The surface that the binder covers on the SPOR domain-containing protein from Comamonas aquatica is made of several strands, the loops that adjoin them and parts of the nearby helices. It offers a mixture of exposed backbone, small nonpolar side chains and polar or charged groups. The binder is an antibody Fv. All structures and binding outcomes described here come from prediction, and none from measurement.

Target sequence: MPGKFYLNAGVYAQAANVDKAVQQLQGAKLNALRQAVSSSKGDLTRLRIGPFDTRQQAEQAAAKAKQLRIDASVFQHPRG

Starting design: VH: EVQLVQSGAEVKKPGESLRISCKGSGYTFTDYLIEWVRQMPGKGLEWMGDIDPSKSRTNYSPSFQGHVTISADKSISTAYLQWSSLKASDTAMYYCARTLANPLSVMDYWGQGTLVTVSS VL: DIVMTQTPLSLPVTPGEPASISCKSSQSLLSDYTDTDVLTWYLQKPGQSPQLLIYWASIRFSGVPDRFSGSGSGTDFTLKISRVEAEDVGVYYCQNDDLDEITFGQGTKLEIK

Computed backbone of the complex, before any changes:
Amino acid sequence: MPGKFYLNAGVYAQAANVDKAVQQLQGAKLNALRQAVSSSKGDLTRLRIGPFDTRQQAEQAAAKAKQLRIDASVFQHPRG
Amino acid sequence: EVQLVQSGAEVKKPGESLRISCKGSGYTFTDYLIEWVRQMPGKGLEWMGDIDPSKSRTNYSPSFQGHVTISADKSISTAYLQWSSLKASDTAMYYCARTLANPLSVMDYWGQGTLVTVSS
Amino acid sequence: DIVMTQTPLSLPVTPGEPASISCKSSQSLLSDYTDTDVLTWYLQKPGQSPQLLIYWASIRFSGVPDRFSGSGSGTDFTLKISRVEAEDVGVYYCQNDDLDEITFGQGTKLEIK
Repeated sequence: MPGKFYLNAGVYAQAANVDKAVQQLQGAKLNALRQAVSSSKGDLTRLRIGPFDTRQQAEQAAAKAKQLRIDASVFQHPRG
Repeated sequence: EVQLVQSGAEVKKPGESLRISCKGSGYTFTDYLIEWVRQMPGKGLEWMGDIDPSKSRTNYSPSFQGHVTISADKSISTAYLQWSSLKASDTAMYYCARTLANPLSVMDYWGQGTLVTVSS
Repeated sequence: DIVMTQTPLSLPVTPGEPASISCKSSQSLLSDYTDTDVLTWYLQKPGQSPQLLIYWASIRFSGVPDRFSGSGSGTDFTLKISRVEAEDVGVYYCQNDDLDEITFGQGTKLEIK
């Protein structure tokens, strides 16, 4: 969603690890988004969290994810 | 509890073959990439390549492509680095390291190193 | 090829004083995949294997003291030690950690004067 805020929660090589992370995020009521990414290391899964209306909401969600040992950084989806 | 234990130091002559090993324990070996890093005497760190043990997929630094072979035996949780014909310039300390599941290529546990000395 | 340039190469420090190490990359380290700066710092203490300090430019690895901090973005990154202790002696390396190729800086030797 253009103009919304999201968390980048990293890129995983192993399906089992992304599934575990998604399960933890869902348990904390955080909306986990998966995206397939091709790379020189093979097919990977990018994990994002969102959308959020404000940067502050995204930062609060990042703190919740960190309590689950999931590091995430806030970014704003380009408006155009 | 996570450990990477490397094979012992080697003294070899030019032209000889060598395979050194890196055994992982305390974690699920196939869930993490293994990186190989060279450190020449008195020098810095150089990335050589990595392996995904679950798929046996390797990725090499252009500097080492064709010079070494990286492999793994997941049944014994072990990664390998090997040379078919050693050169004196291969004298170095060799480290294996495990990456984080995320972010990739960030090395959280390192082996103790294997010193390889190649001399006439 | 991404070139990682560290300064200084040698850093003598009085215990209790701050230290700062610069790492500059020849290309931006902002990842197209994660929108984060994929810059990692390691410490190699004398006679030991490297140990992870900081990843994604500013995130401290578990167990790393809070006197270590990382900052920067794009091509310019800094590792700071707010108060150097004797146990901080060793060689500090920055690393890019993009998904294609990994390169290290030359290292910065931190020593007590």

Binder residues are marked HC for the heavy chain (VH) or LC for the light chain (VL), and unmarked residues belong to the target. Numbering is sequential along each chain. Each mutant is built on and compared with the working design, the best one so far.

As far as predicted binding goes, LC D35→N, in CDR-L1, is neutral. The aspartate forms a salt bridge with target R48, whereas the uncharged asparagine rests against F75, and LC T34 loses its packing on G10. The salt bridge appears dispensable, perhaps because the new contact makes up for it. The starting design remains the working design.

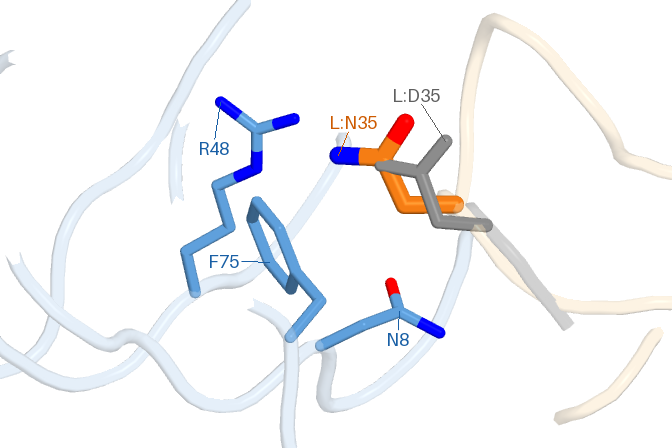
LC D35→N near target N8, R48 and F75, with the old side chain gray, the new one orange and target residues blue. In every panel, a dashed line is a polar contact in that particular model; some don't hold up in repeat predictions, and the text doesn't count them.

When LC D35→N is introduced together with the framework replacement LC Y55→G, predicted binding declines sharply. The mutant cannot be placed on the target with confidence. Since the asparagine is tolerated alone, suspicion falls on the loss of LC Y55, which both hydrogen-bonds to D71 and packs against it. Glycine has no side chain for either task. The pair is discarded.

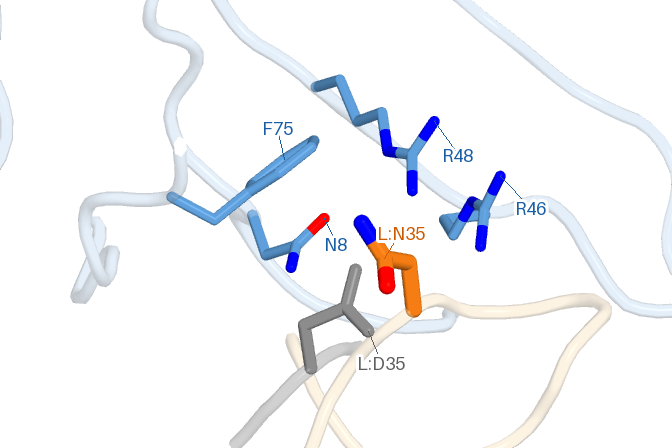
LC D35→N with target N8, R46, R48 and F75.

HC D31→N, in CDR-H1, presumably makes the binder superior to the working design in the model. Both residues hydrogen-bond through their backbone to N17, on a target helix, so the contacts do not explain the gain. Shedding a negative charge that has no salt-bridge partner on the target may help. This mutant becomes the working design.

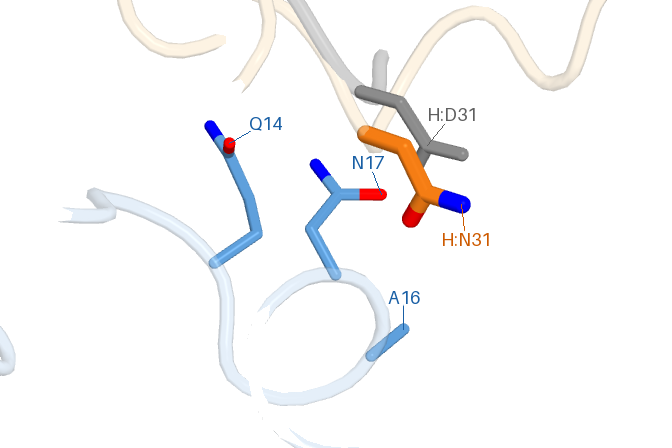
HC D31→N with target Q14, A16 and N17.

With HC D50→W and LC Y33→Q included, the binder is expected to underperform the working design by a wide margin. No reliable bound arrangement emerges. In CDR-H2, a bulky indole replaces the carboxylate that pairs with K41. In CDR-L1, a flexible amide replaces the tyrosine that packs on V37 and bonds through its backbone to R46. Either change could be responsible, and neither is kept.

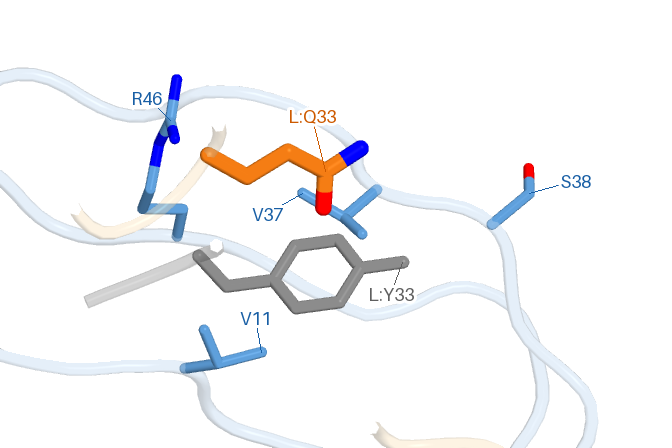
LC Y33→Q with target V11, V37, S38 and R46.

For modelled binding, HC D52→N in CDR-H2 is neutral. Asparagine preserves the hydrogen bond that aspartate makes to Q14. A glutamine side chain can pair with either an amide or a carboxylate, so the charge seems unnecessary here. The working design keeps its aspartate.

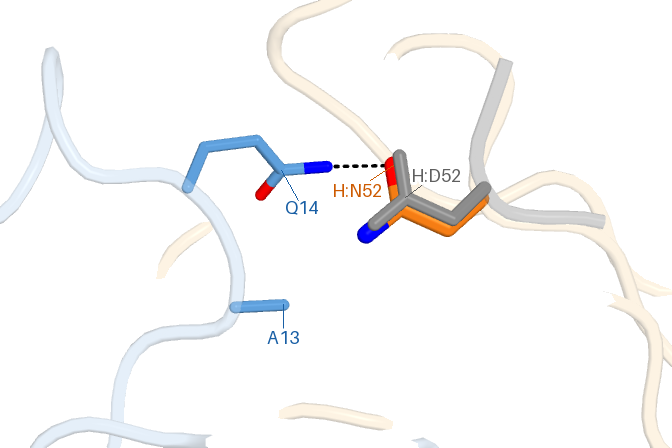
HC D52→N with target A13 and Q14.

When HC N102→D enters the working design, predicted binding falls steeply. The asparagine, in CDR-H3, hydrogen-bonds to the backbone of A9 and V11, packs on G10 and Y12, and also hydrogen-bonds to Y12. With aspartate, the complex is too uncertain to describe. The two side chains are nearly the same shape, but an amide both donates and accepts hydrogen bonds, while a carboxylate only accepts. Losing the donor and pressing a charge against the strand probably undoes the fit. The replacement is rejected.

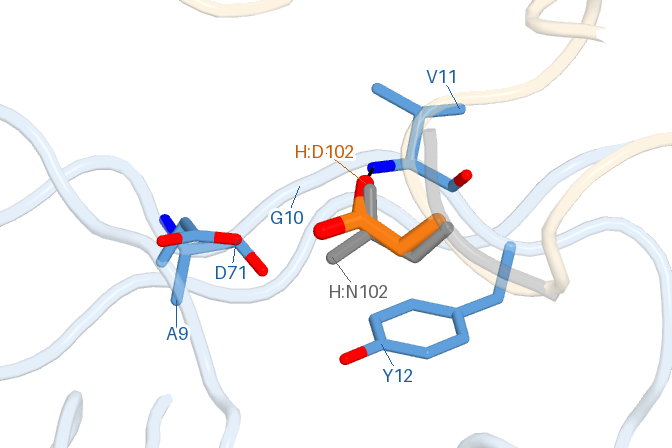
HC N102→D with target A9, G10, V11, Y12 and D71.

In terms of predicted binding, HC N59→L in CDR-H2 puts the binder ahead of the working design. The asparagine only grazes S40 and K41, whereas leucine packs against S40. Nearby, HC K55 gains a hydrogen bond to the backbone of D43, and LC L99 exchanges its backbone hydrogen bond to S40 for packing on K41. The benefit may come from this wider resettling around the target loop as much as from the leucine's own contact. HC L59 joins HC N31 in the working design.

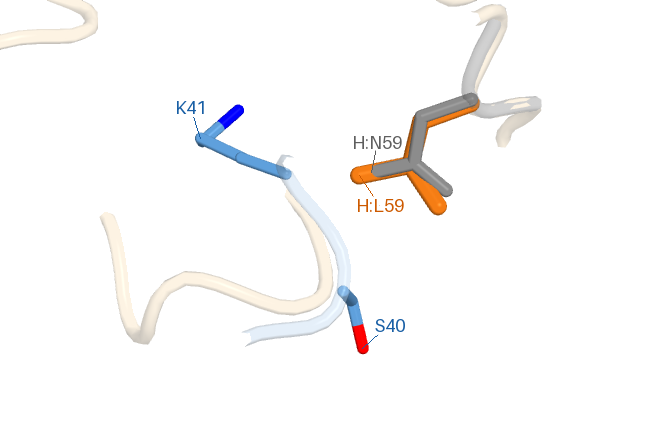
HC N59→L with target S40 and K41.

Carrying HC L104→P in CDR-H3, the binder is predicted to fall far short of the working design. Leucine spans V11, A13 and L44, a small nonpolar patch, but proline reaches only V11. HC K55 also loses its bonds to the backbone of A13 and D43, and LC T34 slips from G10 to V11. New contacts from LC Y33 to S39 and from LC D35 to R48 do not compensate. Proline is probably too short for the patch, and its ring may constrain the loop. Leucine stays.

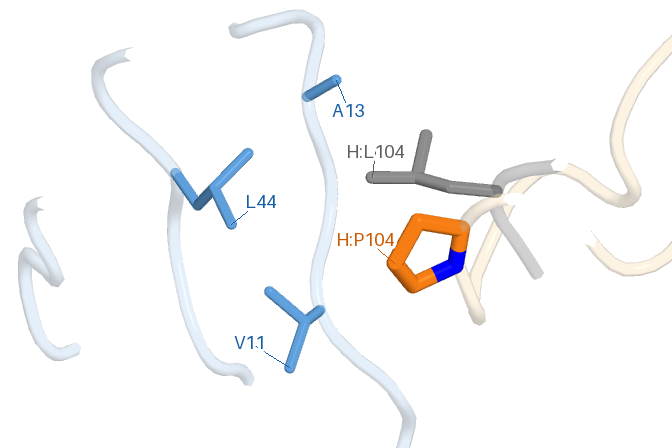
HC L104→P with target V11, A13 and L44.

The combination of HC R57→S and LC Y33→S is strongly detrimental to computed binding. The model finds no convincing way to dock this mutant. HC R57, in CDR-H2, lies along K41 and hydrogen-bonds to its backbone, while LC Y33 covers V37. Serine is likely too small for either role, although the two losses cannot be weighed separately. Both original residues are retained.

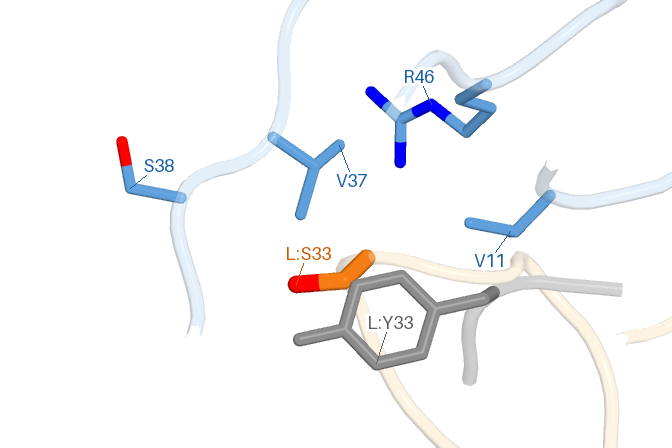
LC Y33→S with target V11, V37, S38 and R46.

When HC L33→I and LC D97→A are introduced, predicted binding improves. In CDR-H1, isoleucine merely brushes A13, Q14 and K41, as leucine does. In CDR-L3, the aspartate makes glancing contact with K41, and alanine has no consistent contact with the target. These contacts leave the gain unexplained, and it cannot be assigned to either replacement alone. Both pass into the working design.

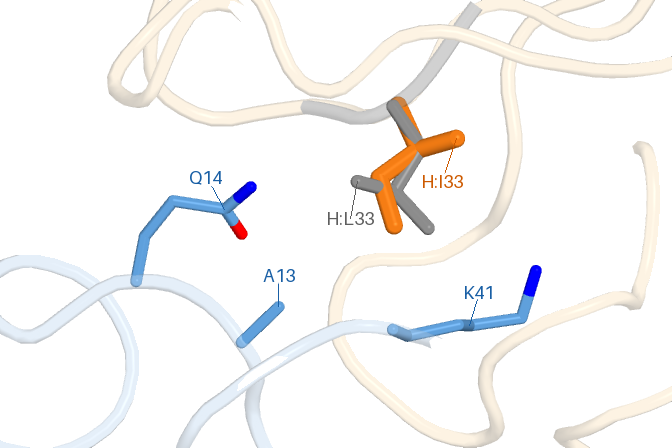
HC L33→I with target A13, Q14 and K41.

Together, HC S54→G and LC D35→N presumably leave modelled binding on par with the working design. The CDR-H2 serine is by now only faintly in touch with Q14, and glycine gives up that contact. LC D35, which in this design hydrogen-bonds to N8, yields to an asparagine that skims N8, S73 and F75. Neither original side chain seems essential, but the pair offers no advantage and is set aside.

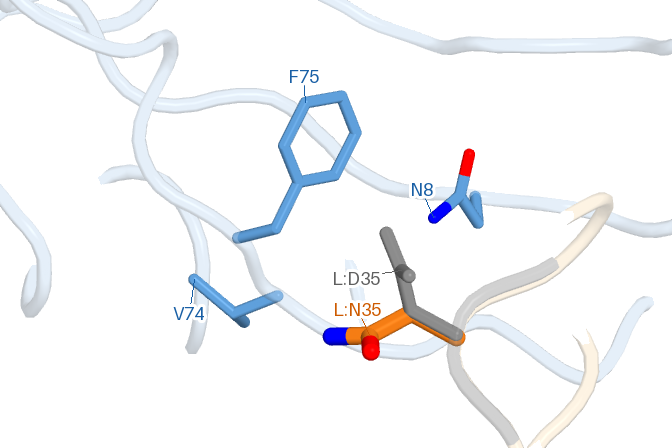
LC D35→N with target N8, V74 and F75.

With HC Y32→H in CDR-H1, the binder is expected to track the working design closely. Each ring just reaches Q14, which suggests a peripheral position with little to lose. Added packing of HC N31 on N17 and of HC L104 on V11 brings no clear benefit, and the tyrosine remains.

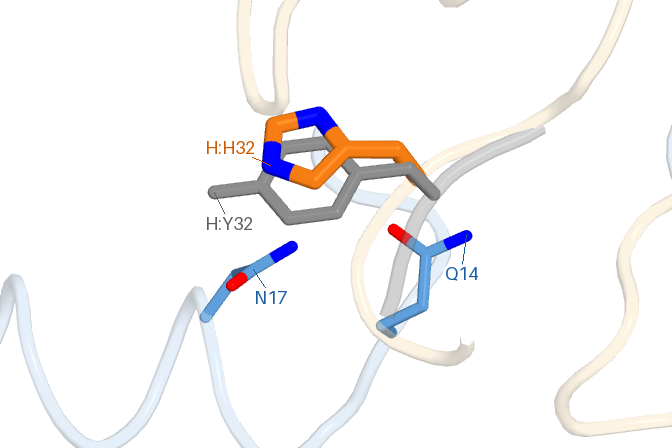
HC Y32→H with target Q14 and N17.

Pairing the reversion HC L59→N with HC L104→P is detrimental to predicted binding. The restored asparagine both packs on S40 and hydrogen-bonds to it, so that contact survives. Proline touches V11 and A13 but misses L44. HC E35 gains a salt bridge with K41, HC A101 packs on Y12 and LC L99 on V11, while LC D35 loses its bond to N8 and both LC Y55 and LC I59 stop packing on D71. Given its earlier showing, proline is the likelier cause. The working design is unchanged.

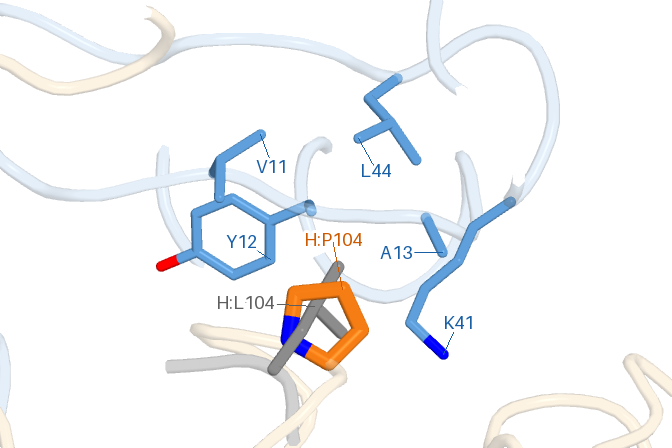
HC L104→P with target V11, Y12, A13, K41 and L44.

When HC L104→N and HC S105→V are placed side by side in CDR-H3, predicted binding drops a long way. No trustworthy complex is obtained. Asparagine is close to leucine in size, but its polar amide should be a poor partner for A13 and L44. Valine replaces a serine that scarcely meets K41, and its branching could also disturb the loop, so the blame cannot be divided. Neither is adopted.

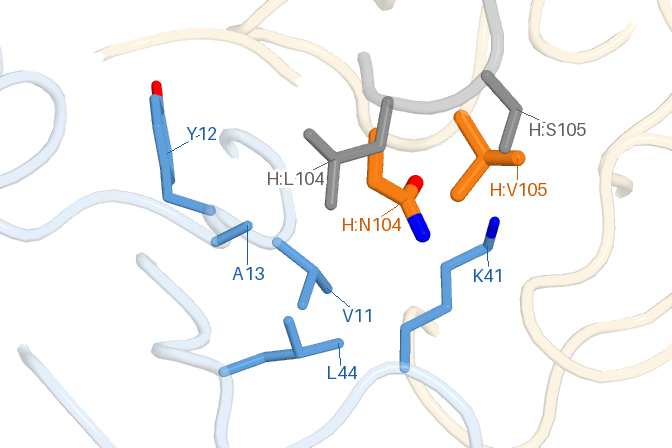
HC L104→N and HC S105→V with target V11, Y12, A13, K41 and L44.

HC L104→P alone, now in the design carrying HC I33 and LC A97, makes the binder inferior in predicted binding, though less severely than when it was first tried. Proline again contacts V11 and A13 without reaching L44. The salt bridge between HC E35 and K41 reappears, while LC D35 lets go of N8 and LC Y55 no longer packs on D71. Proline is thus sufficient for a decline even with HC L59 present. Every modelled proline complex lacks this position's contact with L44, which suggests that reach matters. Leucine is retained.

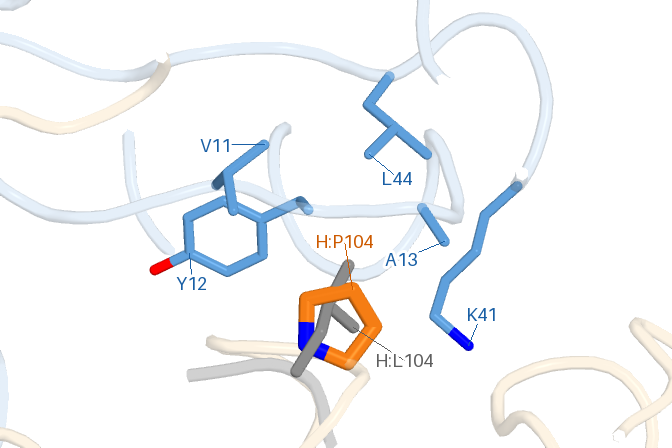
HC L104→P with target V11, Y12, A13, K41 and L44.

As long as LC D100→N in CDR-L3 is the only change, predicted binding stays close to that of the working design. Both residues pack against S40 and hydrogen-bond to its side chain and backbone. The serine appears to need a polar partner of this size, whether charged or not. The replacement is not carried forward.

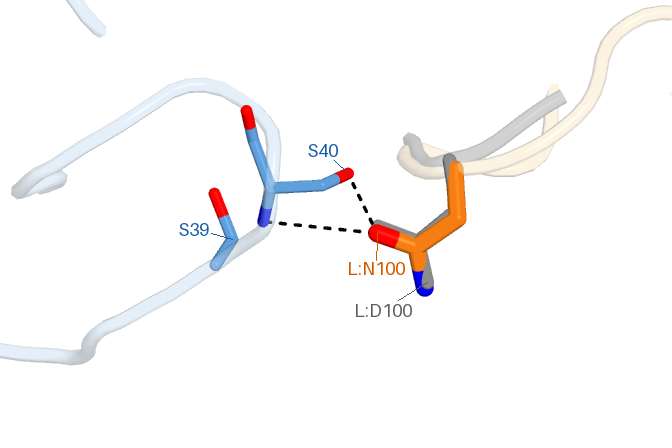
LC D100→N with target S39 and S40.

As far as computed binding goes, HC S54→R is neutral. Arginine turns the serine's marginal contact with Q14 into packing and a hydrogen bond. HC T30 adds a backbone bond to Q14, and HC L104 packs on V11. The cost of ordering a long, flexible side chain may offset these gains, and serine stays.

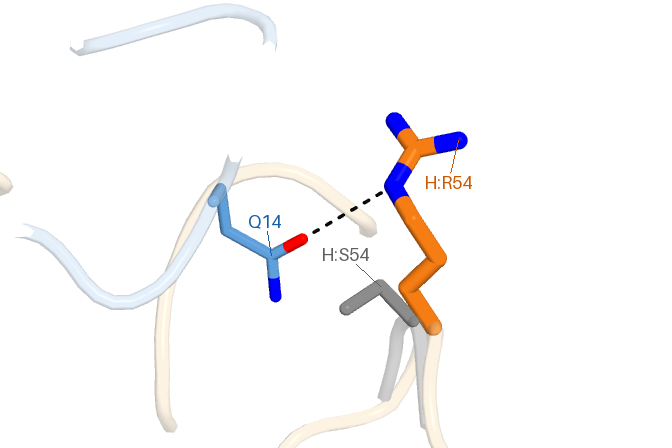
HC S54→R with target Q14.

The best design overall carries HC D31→N, HC L33→I, HC N59→L and LC D97→A. It is predicted to bind far better than the starting design, although its interface is modelled with only moderate confidence.

Final design: VH: EVQLVQSGAEVKKPGESLRISCKGSGYTFTNYIIEWVRQMPGKGLEWMGDIDPSKSRTLYSPSFQGHVTISADKSISTAYLQWSSLKASDTAMYYCARTLANPLSVMDYWGQGTLVTVSS VL: DIVMTQTPLSLPVTPGEPASISCKSSQSLLSDYTDTDVLTWYLQKPGQSPQLLIYWASIRFSGVPDRFSGSGSGTDFTLKISRVEAEDVGVYYCQNADLDEITFGQGTKLEIK

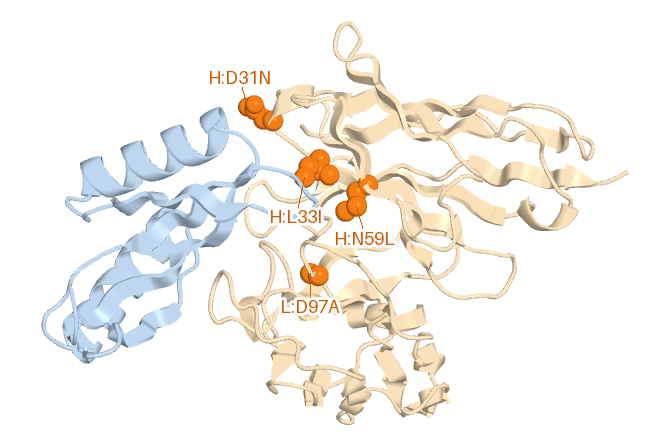
The whole final complex, with the target pale blue, the binder pale orange and the side chains that differ from the start shown as orange spheres.

The predictions favor a binder anchored by CDR-H3, with a neutral amide at HC 102 to bond to the strand from A9 to Y12 and a nonpolar side chain at HC 104 long enough to reach L44. Aspartate at the former and proline at the latter are the clearest things to avoid. Evidence from paired replacements also favors keeping LC Y55 against D71 and, less decisively, LC Y33 on V37 and HC D50 and HC R57 around K41.

Around these anchors, the models prefer asparagine at HC 31 beside N17, leucine at HC 59 against S40, and the combination of HC I33 with LC A97. HC 52 and LC 100 keep their hydrogen bonds to Q14 and S40 with either aspartate or asparagine, while LC 35, HC 32 and HC 54 tolerate the alternatives tried. An extra salt bridge or hydrogen bond does not by itself raise predicted binding, and is a poor exchange for nonpolar packing on L44.